# Side-chain swaps in an antibody Fv modelled against thioredoxin

The target was a thioredoxin from Actinomycetota: MIELDAGTFEAAISDGPLLVDFWAPWCRPCKALEPILAELEATVPVAKLNVDDHPGLAARFDVLSIPTVTLFANGEPVSSLLGIRPKAHFTDWLTEVLPAAQVDADS

The starting design was an antibody Fv: VH: QVQLVQSGAEVKKPGASVKVSCKASGYTFTKFMSHWVRQAPGQGLEWMGEIHLKNGTTNYNEKFNTRVTMTRDTSTSTVYMELSSLRSEDTAVYYCVLQYSDEDEDLDDYWGQGTTVTVSS VL: DIQLTQSPSFLSASVGDRVTITCSASTSIYNLEWYQQKPGKAPKLLIYTVDYLQSGVPSRFSGSGSGTEFTLTISSLQPEDFATYYCHQQGLGSMTFGQGTKLEIK

Predicted complex (target, then binder):
């Protein structure tokens, strides 16, 4: 799972679908979410952004609570899911919101 | 295990400043987020602000923004909170809080023992 | 800023009672925590992430809720449970406490 920073963020979200996990080291549910998101990497690319290191990026995307997982496509936020959830909730959510993320990742 | 030791009790006059220290022992200090929380006698908990120990970036509660300064010294693993222009309403116990989640340890917040600041007026 | 409002401010109950304390948030949150504070002591974490029990905390304590409404429950009140209870959450650039609920044992 790739860790993003201010220098890499724009490029990472500019192409096909990307899940971004907005997290912090002190966030207990963020730690618990990490293995669930690792399993989701088989379905869609996943990256993470430390909000303590990058509060401006978090504010730009209205991240008021963590964890927040945002689906980006073509440089824009598509949908967000707040809090820790079972893997099935994430897969159901992605099925619902992934018209852009179902663009073939075979490239 | 993290231990936090705060500086001793202070008695101040109105208009003075106080600087409270909080020393962490034995850990990678820069992995912590630090907060200061105060509690006036018989009152609830009041967040004063935070400091990122990795880069020193601060964010203060608007109520204190013009009077509070938080700093850290990574070489001594110490966090500081300075409150200026003291008033009798600033009489409180001041707690430092370090937040850290280790992959191999319990999730916990570490609280200092508290520093009593009394402003006589 | 996220605001937390607790109810009630004071609660008196007998040993063995089931006690419920409510916390309302001004916006939807997922990192709601409960702290216990006894006189002269720093607050102690009881519950994190709404309903996860902190290590060493008795199982009579539980949390529940979602969105903006959360509860702390003590299923069978014990004499050592008299304290002030705070809900708490940490947002970006702020840490917020409820105003507290003082629990007195009758």
């Amino acid at each position: 799972m790739i860790e993003l920073d201010a220098g890499t963020f724009e490029a990472a979200i500019s192409d096909g679908p990307l899940l971004v996990d907005f997290w912090a080291p002190w966030c207990r549910p963020c730690k618990a979410l990490e293995p669930i998101l690792a399993e989701l990497e088989a379905t869609v690319p996943v990256a993470k952004l430390n909000v303590d290191d990058h509060p401006g990026l978090a504010a730009r995307f209205d991240v008021l609570s963590i964890p927040t997982v945002t689906l980006f496509a073509n440089g824009e936020p598509v949908s967000s899911l707040l809090g820790i959830r079972p893997k099935a909730h994430f897969t159901d959510w992605l099925t619902e919101v992934l018209p852009a993320a179902q663009v073939d990742a075979d490239s | 295990q993290v231990q936090l030791v705060q500086s001793g009790a202070e008695v101040k006059k109105p208009g003075a400043s106080v600087k409270v220290s909080c020393k962490a022992s034995g850990y990678t200090f820069t992995k912590f987020m630090s907060h200061w929380v105060r509690q006036a006698p018989g009152q609830g908990l009041e967040w004063m602000g935070e400091i990122h120990l990795k880069n020193g970036t601060t964010n203060y509660n608007e109520k204190f923004n013009t009077r509070v300064t938080m700093t850290r010294d990574t070489s001594t693993s110490t966090v500081y909170m300075e409150l200026s222009s003291l008033r009798s309403e600033d009489t409180a116990v001041y707690y430092c809080v370090l937040q850290y989640s280790d992959e191999d340890e319990d999730l916990d917040d570490y609280w200092g023992q508290g520093t009593t600041v009394t402003v006589s007026s | 800023d996220i605001q937390l409002t607790q109810s009630p401010s004071f609660l008196s109950a007998s040993v063995g009672d089931r006690v419920t304390i409510t916390c309302s948030a001004s916006t939807s949150i997922y990192n709601l925590e409960w702290y216990q504070q006894k006189p002269g002591k720093a607050p102690k974490l009881l519950i994190y992430t709404v309903d996860y029990l902190q290590s060493g905390v008795p199982s009579r304590f539980s949390g529940s809720g979602s969105g903006t409404e959360f509860t702390l429950t003590i299923s069978s009140l014990q004499p050592e449970d008299f304290a002030t209870y705070y809900c708490h959450q940490q947002g970006l650039g702020s840490m917020t406490f409820g105003q507290g609920t003082k629990l007195e044992i009758k």

The site comprised the Trp26 loop, a helical stretch bearing Arg28, Pro29, Lys31 and Ala32, and neighbouring segments around Asp52, Val63 to Ile66, and Leu82 to Arg85. Binder residues are labelled heavy-chain or light-chain and numbered sequentially along each chain; unlabelled residues are the target's. All structures and effects on binding were computed, not measured. Each mutant was made from, and compared with, the incumbent, the best design up to that point.

## CDR-H3 and the CDR-L2 region

Light-chain Y48N replaced a framework tyrosine whose contacts were unknown, since the starting design could not be placed reliably on the target. With this swap, the binder was predicted to bind less avidly. The mutant had no reliable placement either, so no contact explained the loss.

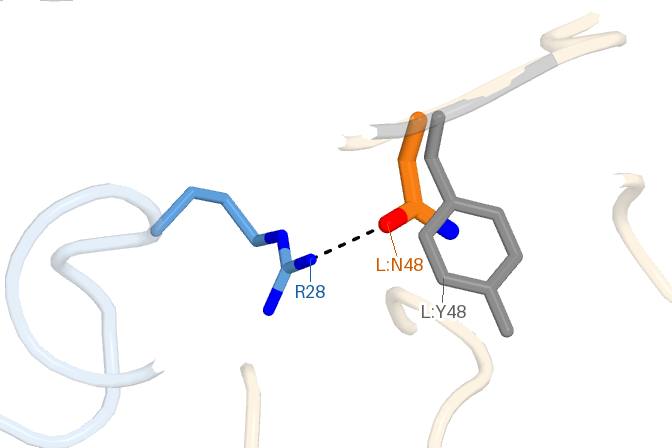
Light-chain Y48N near Arg28, with the old binder laid onto the new pose; close-ups show the old side chain in gray, the new in orange and target residues in blue. Here and below, any dashes link polar atoms that lie close in one sampled model; the text follows the consensus of the predictions, so the two can differ.

Heavy-chain L107Y enlarged a CDR-H3 leucine, also without defined contacts. The variant was expected to bind about as well as the incumbent, which stayed. The tyrosine lay against Arg28 and hydrogen-bonded to the Cys27 backbone, to no evident benefit.

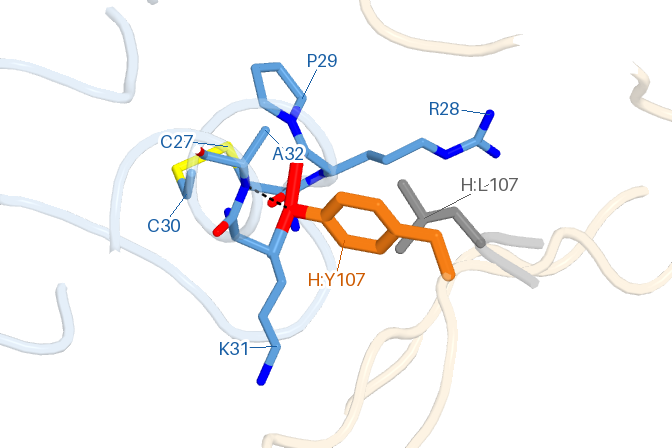
Heavy-chain L107Y beside Cys27, Arg28 and Lys31.

Heavy-chain D102E in CDR-H3 was paired with light-chain T49V in CDR-L2; neither old residue had known partners. The prediction was a gain in affinity, and both were kept. The glutamate only grazed Lys31, while the valine rested on Pro29. Exchanging a hydroxyl for a methyl plausibly suited the nonpolar proline ring, but neither swap was tested alone.

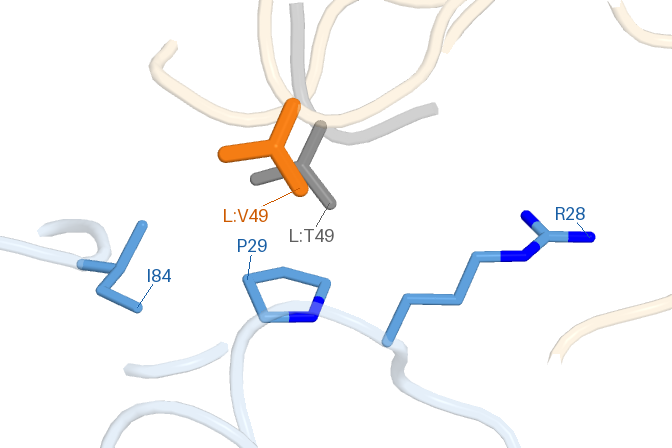
Light-chain T49V with Arg28, Pro29 and Ile84.

Light-chain V50T changed a CDR-L2 residue with no consistent target contact. Predicted binding was stronger, and the swap was carried forward. The threonine also stayed clear of the target, but light-chain Asn31, Glu33 and Val49 gained packing against Pro29, Arg28 and Ile84, respectively. The effect was probably indirect, through the seating of the loops.

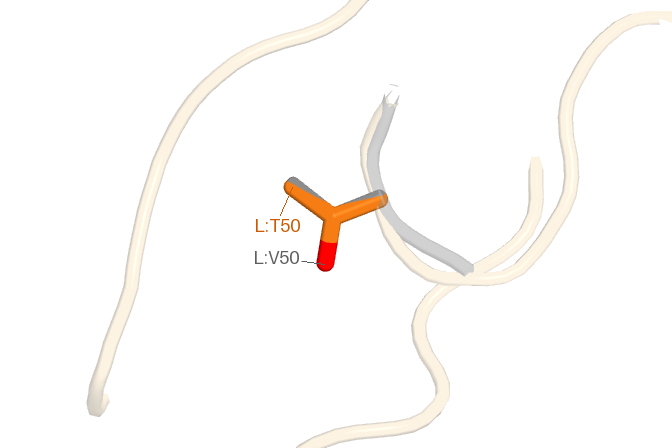
Light-chain V50T, with the old binder laid onto the new pose and no target residue close enough to draw.

## CDR-L3 and the patch around Ile66

Light-chain L92E put a charge in place of a leucine that lay across Trp26, Leu64, Ser65 and Ile66. The swap was computed to weaken affinity. The glutamate merely brushed Ser65. Light-chain Val49 gained Ala32, but it and light-chain Glu33 lost packing on Arg28, and heavy-chain Gln99 left Trp26. A carboxylate, costly to strip of water, presumably suited this largely nonpolar patch poorly.

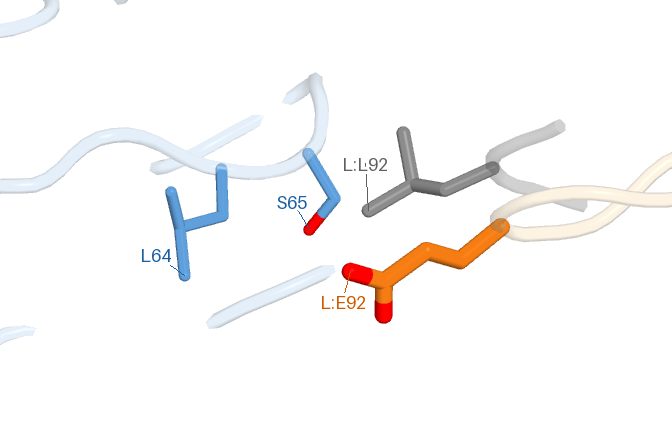
Light-chain L92E near Leu64 and Ser65, with the old binder laid onto the new pose.

Light-chain V49I and L92W enlarged both that leucine and the valine touching Arg28, Pro29 and Ile84. With these swaps, the modelled binder bound less avidly. The isoleucine lost Ile84, and the tryptophan lay instead against Val51, Pro55, Ala58 and Val63. Light-chain Tyr52 also left Ala32, and light-chain Glu33 stopped packing on Arg28. Either side chain may have been too large.

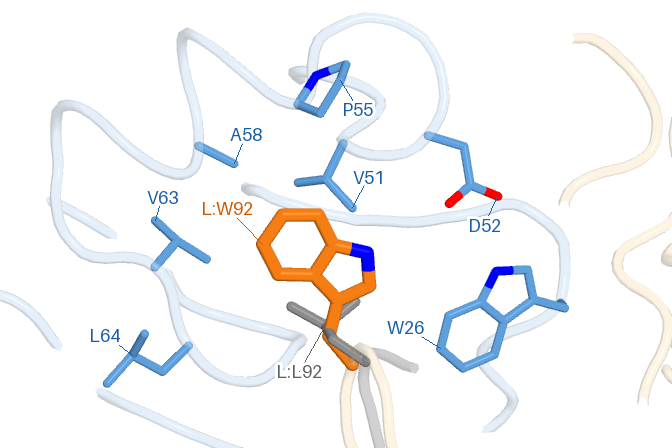
Light-chain L92W among Trp26, Val51, Pro55, Ala58 and Val63.

Light-chain Y30K and L92I altered the same leucine and a CDR-L1 tyrosine that covered Leu82, Gly83 and Arg85, hydrogen-bonding to the arginine. The variant was predicted to bind far less avidly than the incumbent. The lysine retained Leu82 and Gly83 but brought a positive charge near Arg85, while the isoleucine reached only Val63 and Ile66. Charge repulsion and altered branching could each have contributed.

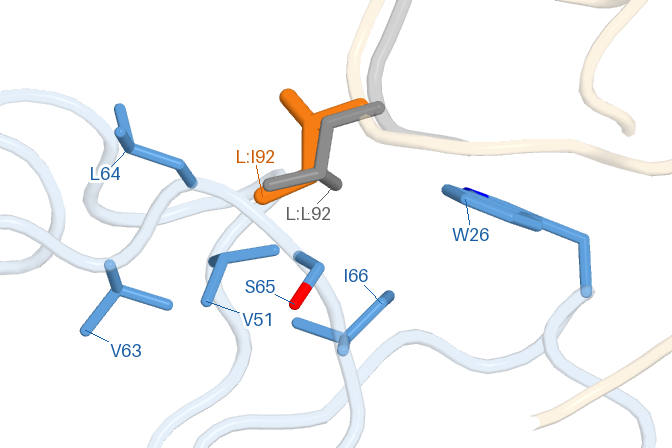
Light-chain L92I with Trp26, Val63, Leu64, Ser65 and Ile66.

## The surroundings of Arg28 and Pro29

Light-chain N31R and Y48K replaced an asparagine on Pro29 and a tyrosine on Arg28. The computed result was a large loss of affinity. The mutant could no longer be placed reliably. Two added positive charges near Arg28 were a plausible cause, though their separate effects were unknown.

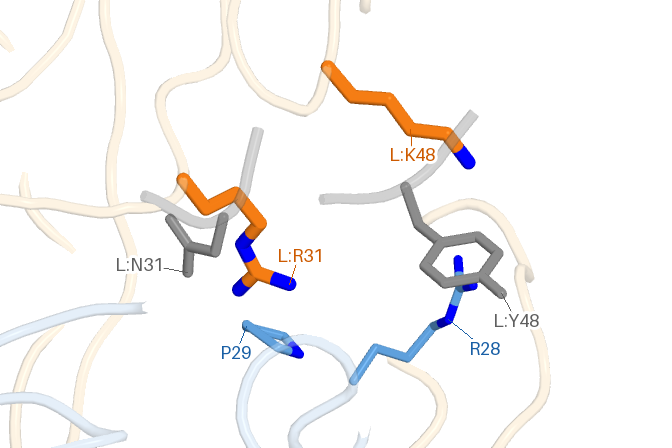
Light-chain N31R and Y48K with Arg28 and Pro29.

Light-chain E33W removed a CDR-L1 glutamate that lay against Arg28 and formed a salt bridge with it. Predicted binding was much weaker. No dependable pose emerged, probably because the swap both removed the arginine's counter-charge and crowded it with a bulky ring.

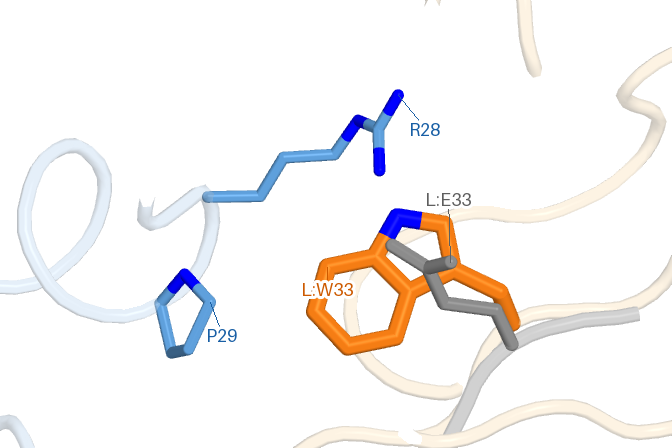
Light-chain E33W near Arg28 and Pro29, with the variant laid onto the earlier design's pose.

Heavy-chain S101G and D109T changed a serine that touched Pro25 and hydrogen-bonded to its backbone, and an aspartate salt-bridged to Arg28. The pair was expected to weaken affinity. The glycine scarcely reached Pro25, the threonine offered Arg28 only a neutral hydrogen bond, and light-chain Glu33 lost its packing there. The missing charge or a floppier CDR-H3 may have been responsible.

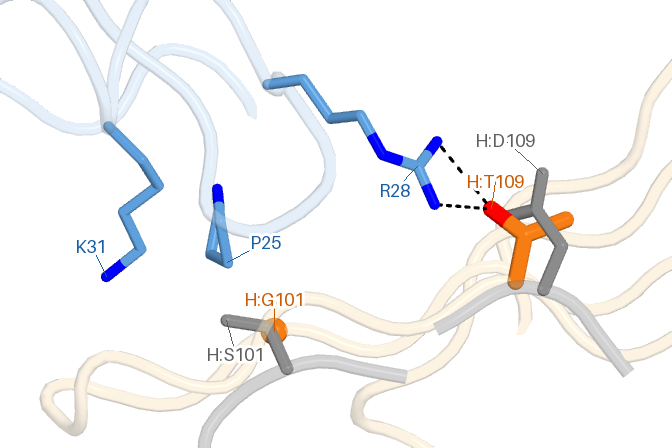
Heavy-chain S101G and D109T with Pro25, Arg28 and Lys31.

## Light-chain loops facing Trp26, Pro29 and Ala32

Light-chain G91I added a side chain to a CDR-L3 glycine that grazed Trp26. With this swap, the binder was predicted to bind less avidly. The isoleucine found no lasting partner, heavy-chain Gln99 and light-chain Leu92 both left Trp26, and heavy-chain Ser101 lost its hydrogen bond to Pro25. The loop may have needed glycine's small size or backbone freedom.

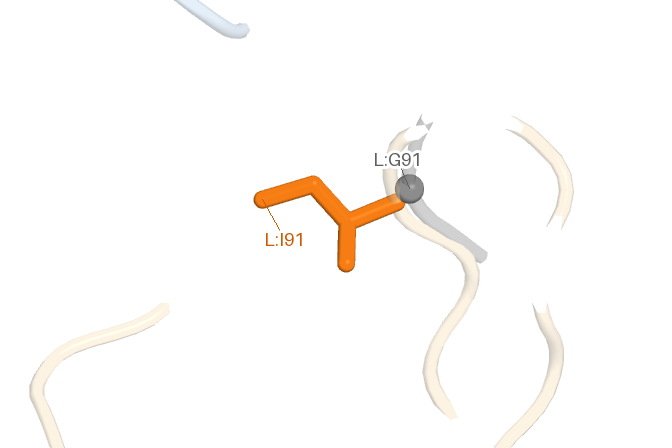
Light-chain G91I, with the old binder laid onto the new pose and no target residue close enough to draw.

Light-chain N31D gave a negative charge to the asparagine on Pro29. The variant was expected to bind more avidly and became the incumbent. The aspartate kept Pro29 and added Ile84, while light-chain Val49 gained Ala32. No new salt bridge appeared, but an acid may have suited the region around Arg28 and Arg85, consistent with the predicted loss in the mutant carrying arginine here.

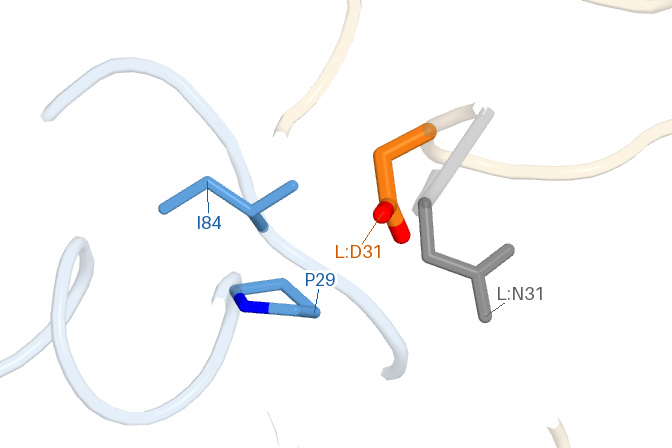
Light-chain N31D with Pro29 and Ile84.

Light-chain Y52F and L92E changed a tyrosine on Ala32 and the leucine then spanning Trp26 and Val63 to Ile66. The prediction was a large drop in affinity. The phenylalanine kept Ala32 and added Pro35, but the glutamate had no stable partner. Heavy-chain His52 and Lys54 gained hydrogen bonds to Asp52, while heavy-chain Gln99 left Trp26 and light-chain Tyr30 left Leu82 and Gly83. Given its earlier result alone, L92E probably contributed.

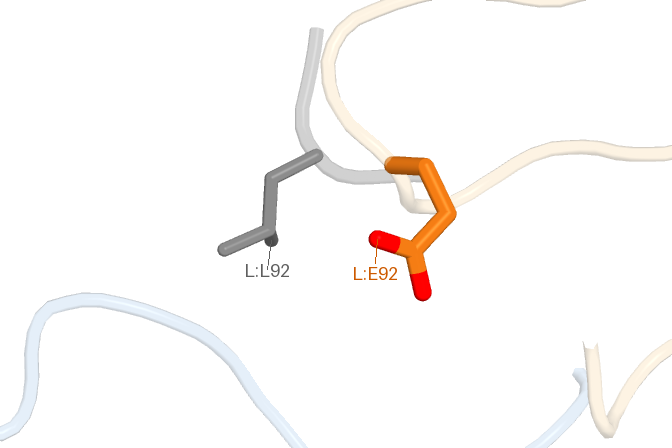
Light-chain L92E, with the old binder laid onto the new pose and no target residue close enough to draw.

## The surface from Pro25 to Lys31

Heavy-chain M33L and S101T replaced a CDR-H1 methionine on Trp26 and the serine, by then only skimming Pro25. Predicted binding was stronger, and both swaps were kept. The leucine still lay on Trp26, and the threonine lightly touched Pro25 and Trp26. Branched, less flexible side chains may have steadied this region, but the contacts changed too little to credit either swap.

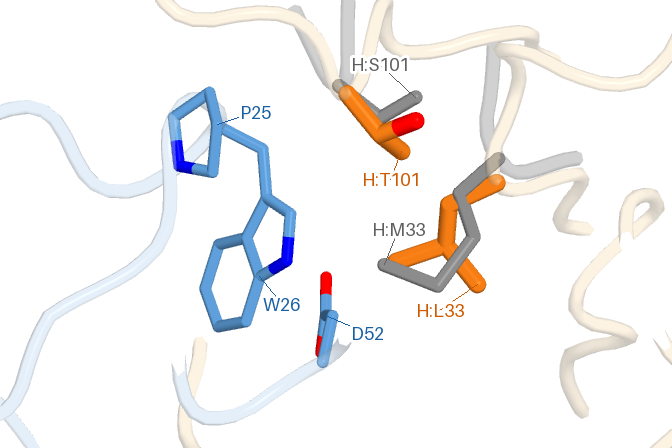
Heavy-chain S101T and M33L with Pro25, Trp26 and Asp52.

Heavy-chain L107D replaced a leucine that lay against Arg28 and Lys31 and hydrogen-bonded to Arg28 through its own backbone. Computed affinity was essentially unchanged, and the incumbent stayed. The aspartate kept the backbone bond and traded the packing for a salt bridge with Lys31. Together with the tyrosine result, this suggested a position tolerant of different side chains.

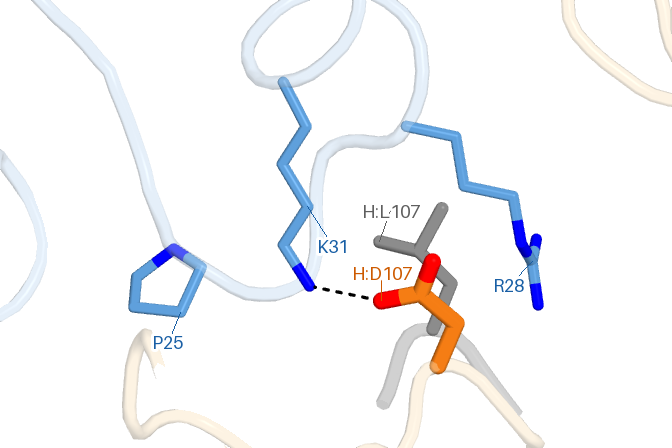
Heavy-chain L107D with Pro25, Arg28 and Lys31.

Light-chain E33D and L92Y shortened the glutamate paired with Arg28 and enlarged the leucine on Trp26 and Leu64 to Ile66. With these swaps, the binder was expected to bind less avidly. The aspartate lost the salt bridge, probably for lack of reach. The tyrosine kept Trp26 but left Leu64 to Ile66 for Val51, hydrogen-bonding to its backbone. Heavy-chain Thr101 settled closer to Pro25 and Trp26, but other contacts with Trp23, Trp26 and Ala32 disappeared. Either swap could have caused the loss.

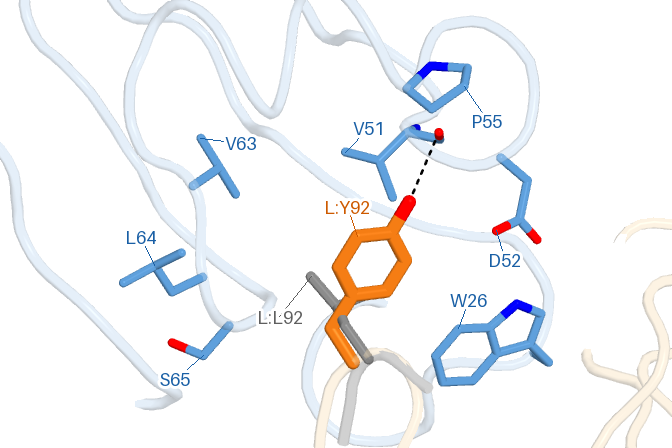
Light-chain L92Y with Trp26, Val51, Leu64 and Ser65.

## What the interface required

The best design carried heavy-chain M33L, S101T and D102E and light-chain N31D, T49V and V50T: VH: QVQLVQSGAEVKKPGASVKVSCKASGYTFTKFLSHWVRQAPGQGLEWMGEIHLKNGTTNYNEKFNTRVTMTRDTSTSTVYMELSSLRSEDTAVYYCVLQYTEEDEDLDDYWGQGTTVTVSS VL: DIQLTQSPSFLSASVGDRVTITCSASTSIYDLEWYQQKPGKAPKLLIYVTDYLQSGVPSRFSGSGSGTEFTLTISSLQPEDFATYYCHQQGLGSMTFGQGTKLEIK

It had a well-defined modelled interface and was predicted to bind far better than the starting design.

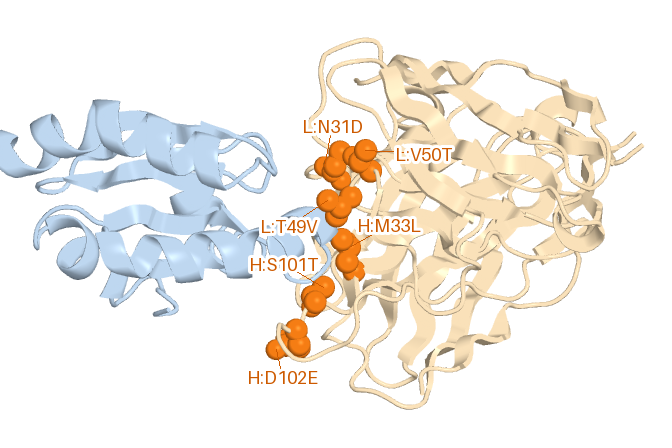
The final complex, with the target in pale blue, the binder in pale orange and side chains that differ from the start as orange spheres.

The predictions favored a binder built around Arg28 and Trp26. Arg28 paired with two acids, light-chain Glu33 and heavy-chain Asp109, and lay against light-chain Leu45 and Tyr48. Trp26 was enclosed by heavy-chain Leu33 and Gln99 and light-chain Gln90 and Leu92. That last leucine also covered Leu64 to Ile66, and every mutant replacing it fared worse, although only glutamate was tested alone.

Around Pro29 and Ile84, the favored light-chain residues were compact: nonpolar Val49 and acidic Asp31, with Tyr30 covering Leu82 and Gly83. Heavy-chain Lys54 and Glu103 added salt bridges to Asp53 and Lys48, though neither was varied and the glutamate also sat near the like charges of Glu3 and Glu34. Heavy-chain position 107 was permissive.

The predictions argued against bulk at light-chain position 91, charge at light-chain position 92 and replacement of light-chain Tyr48 or Glu33. On the evidence of paired swaps only, they also disfavored new positive charges near Arg28 or Arg85.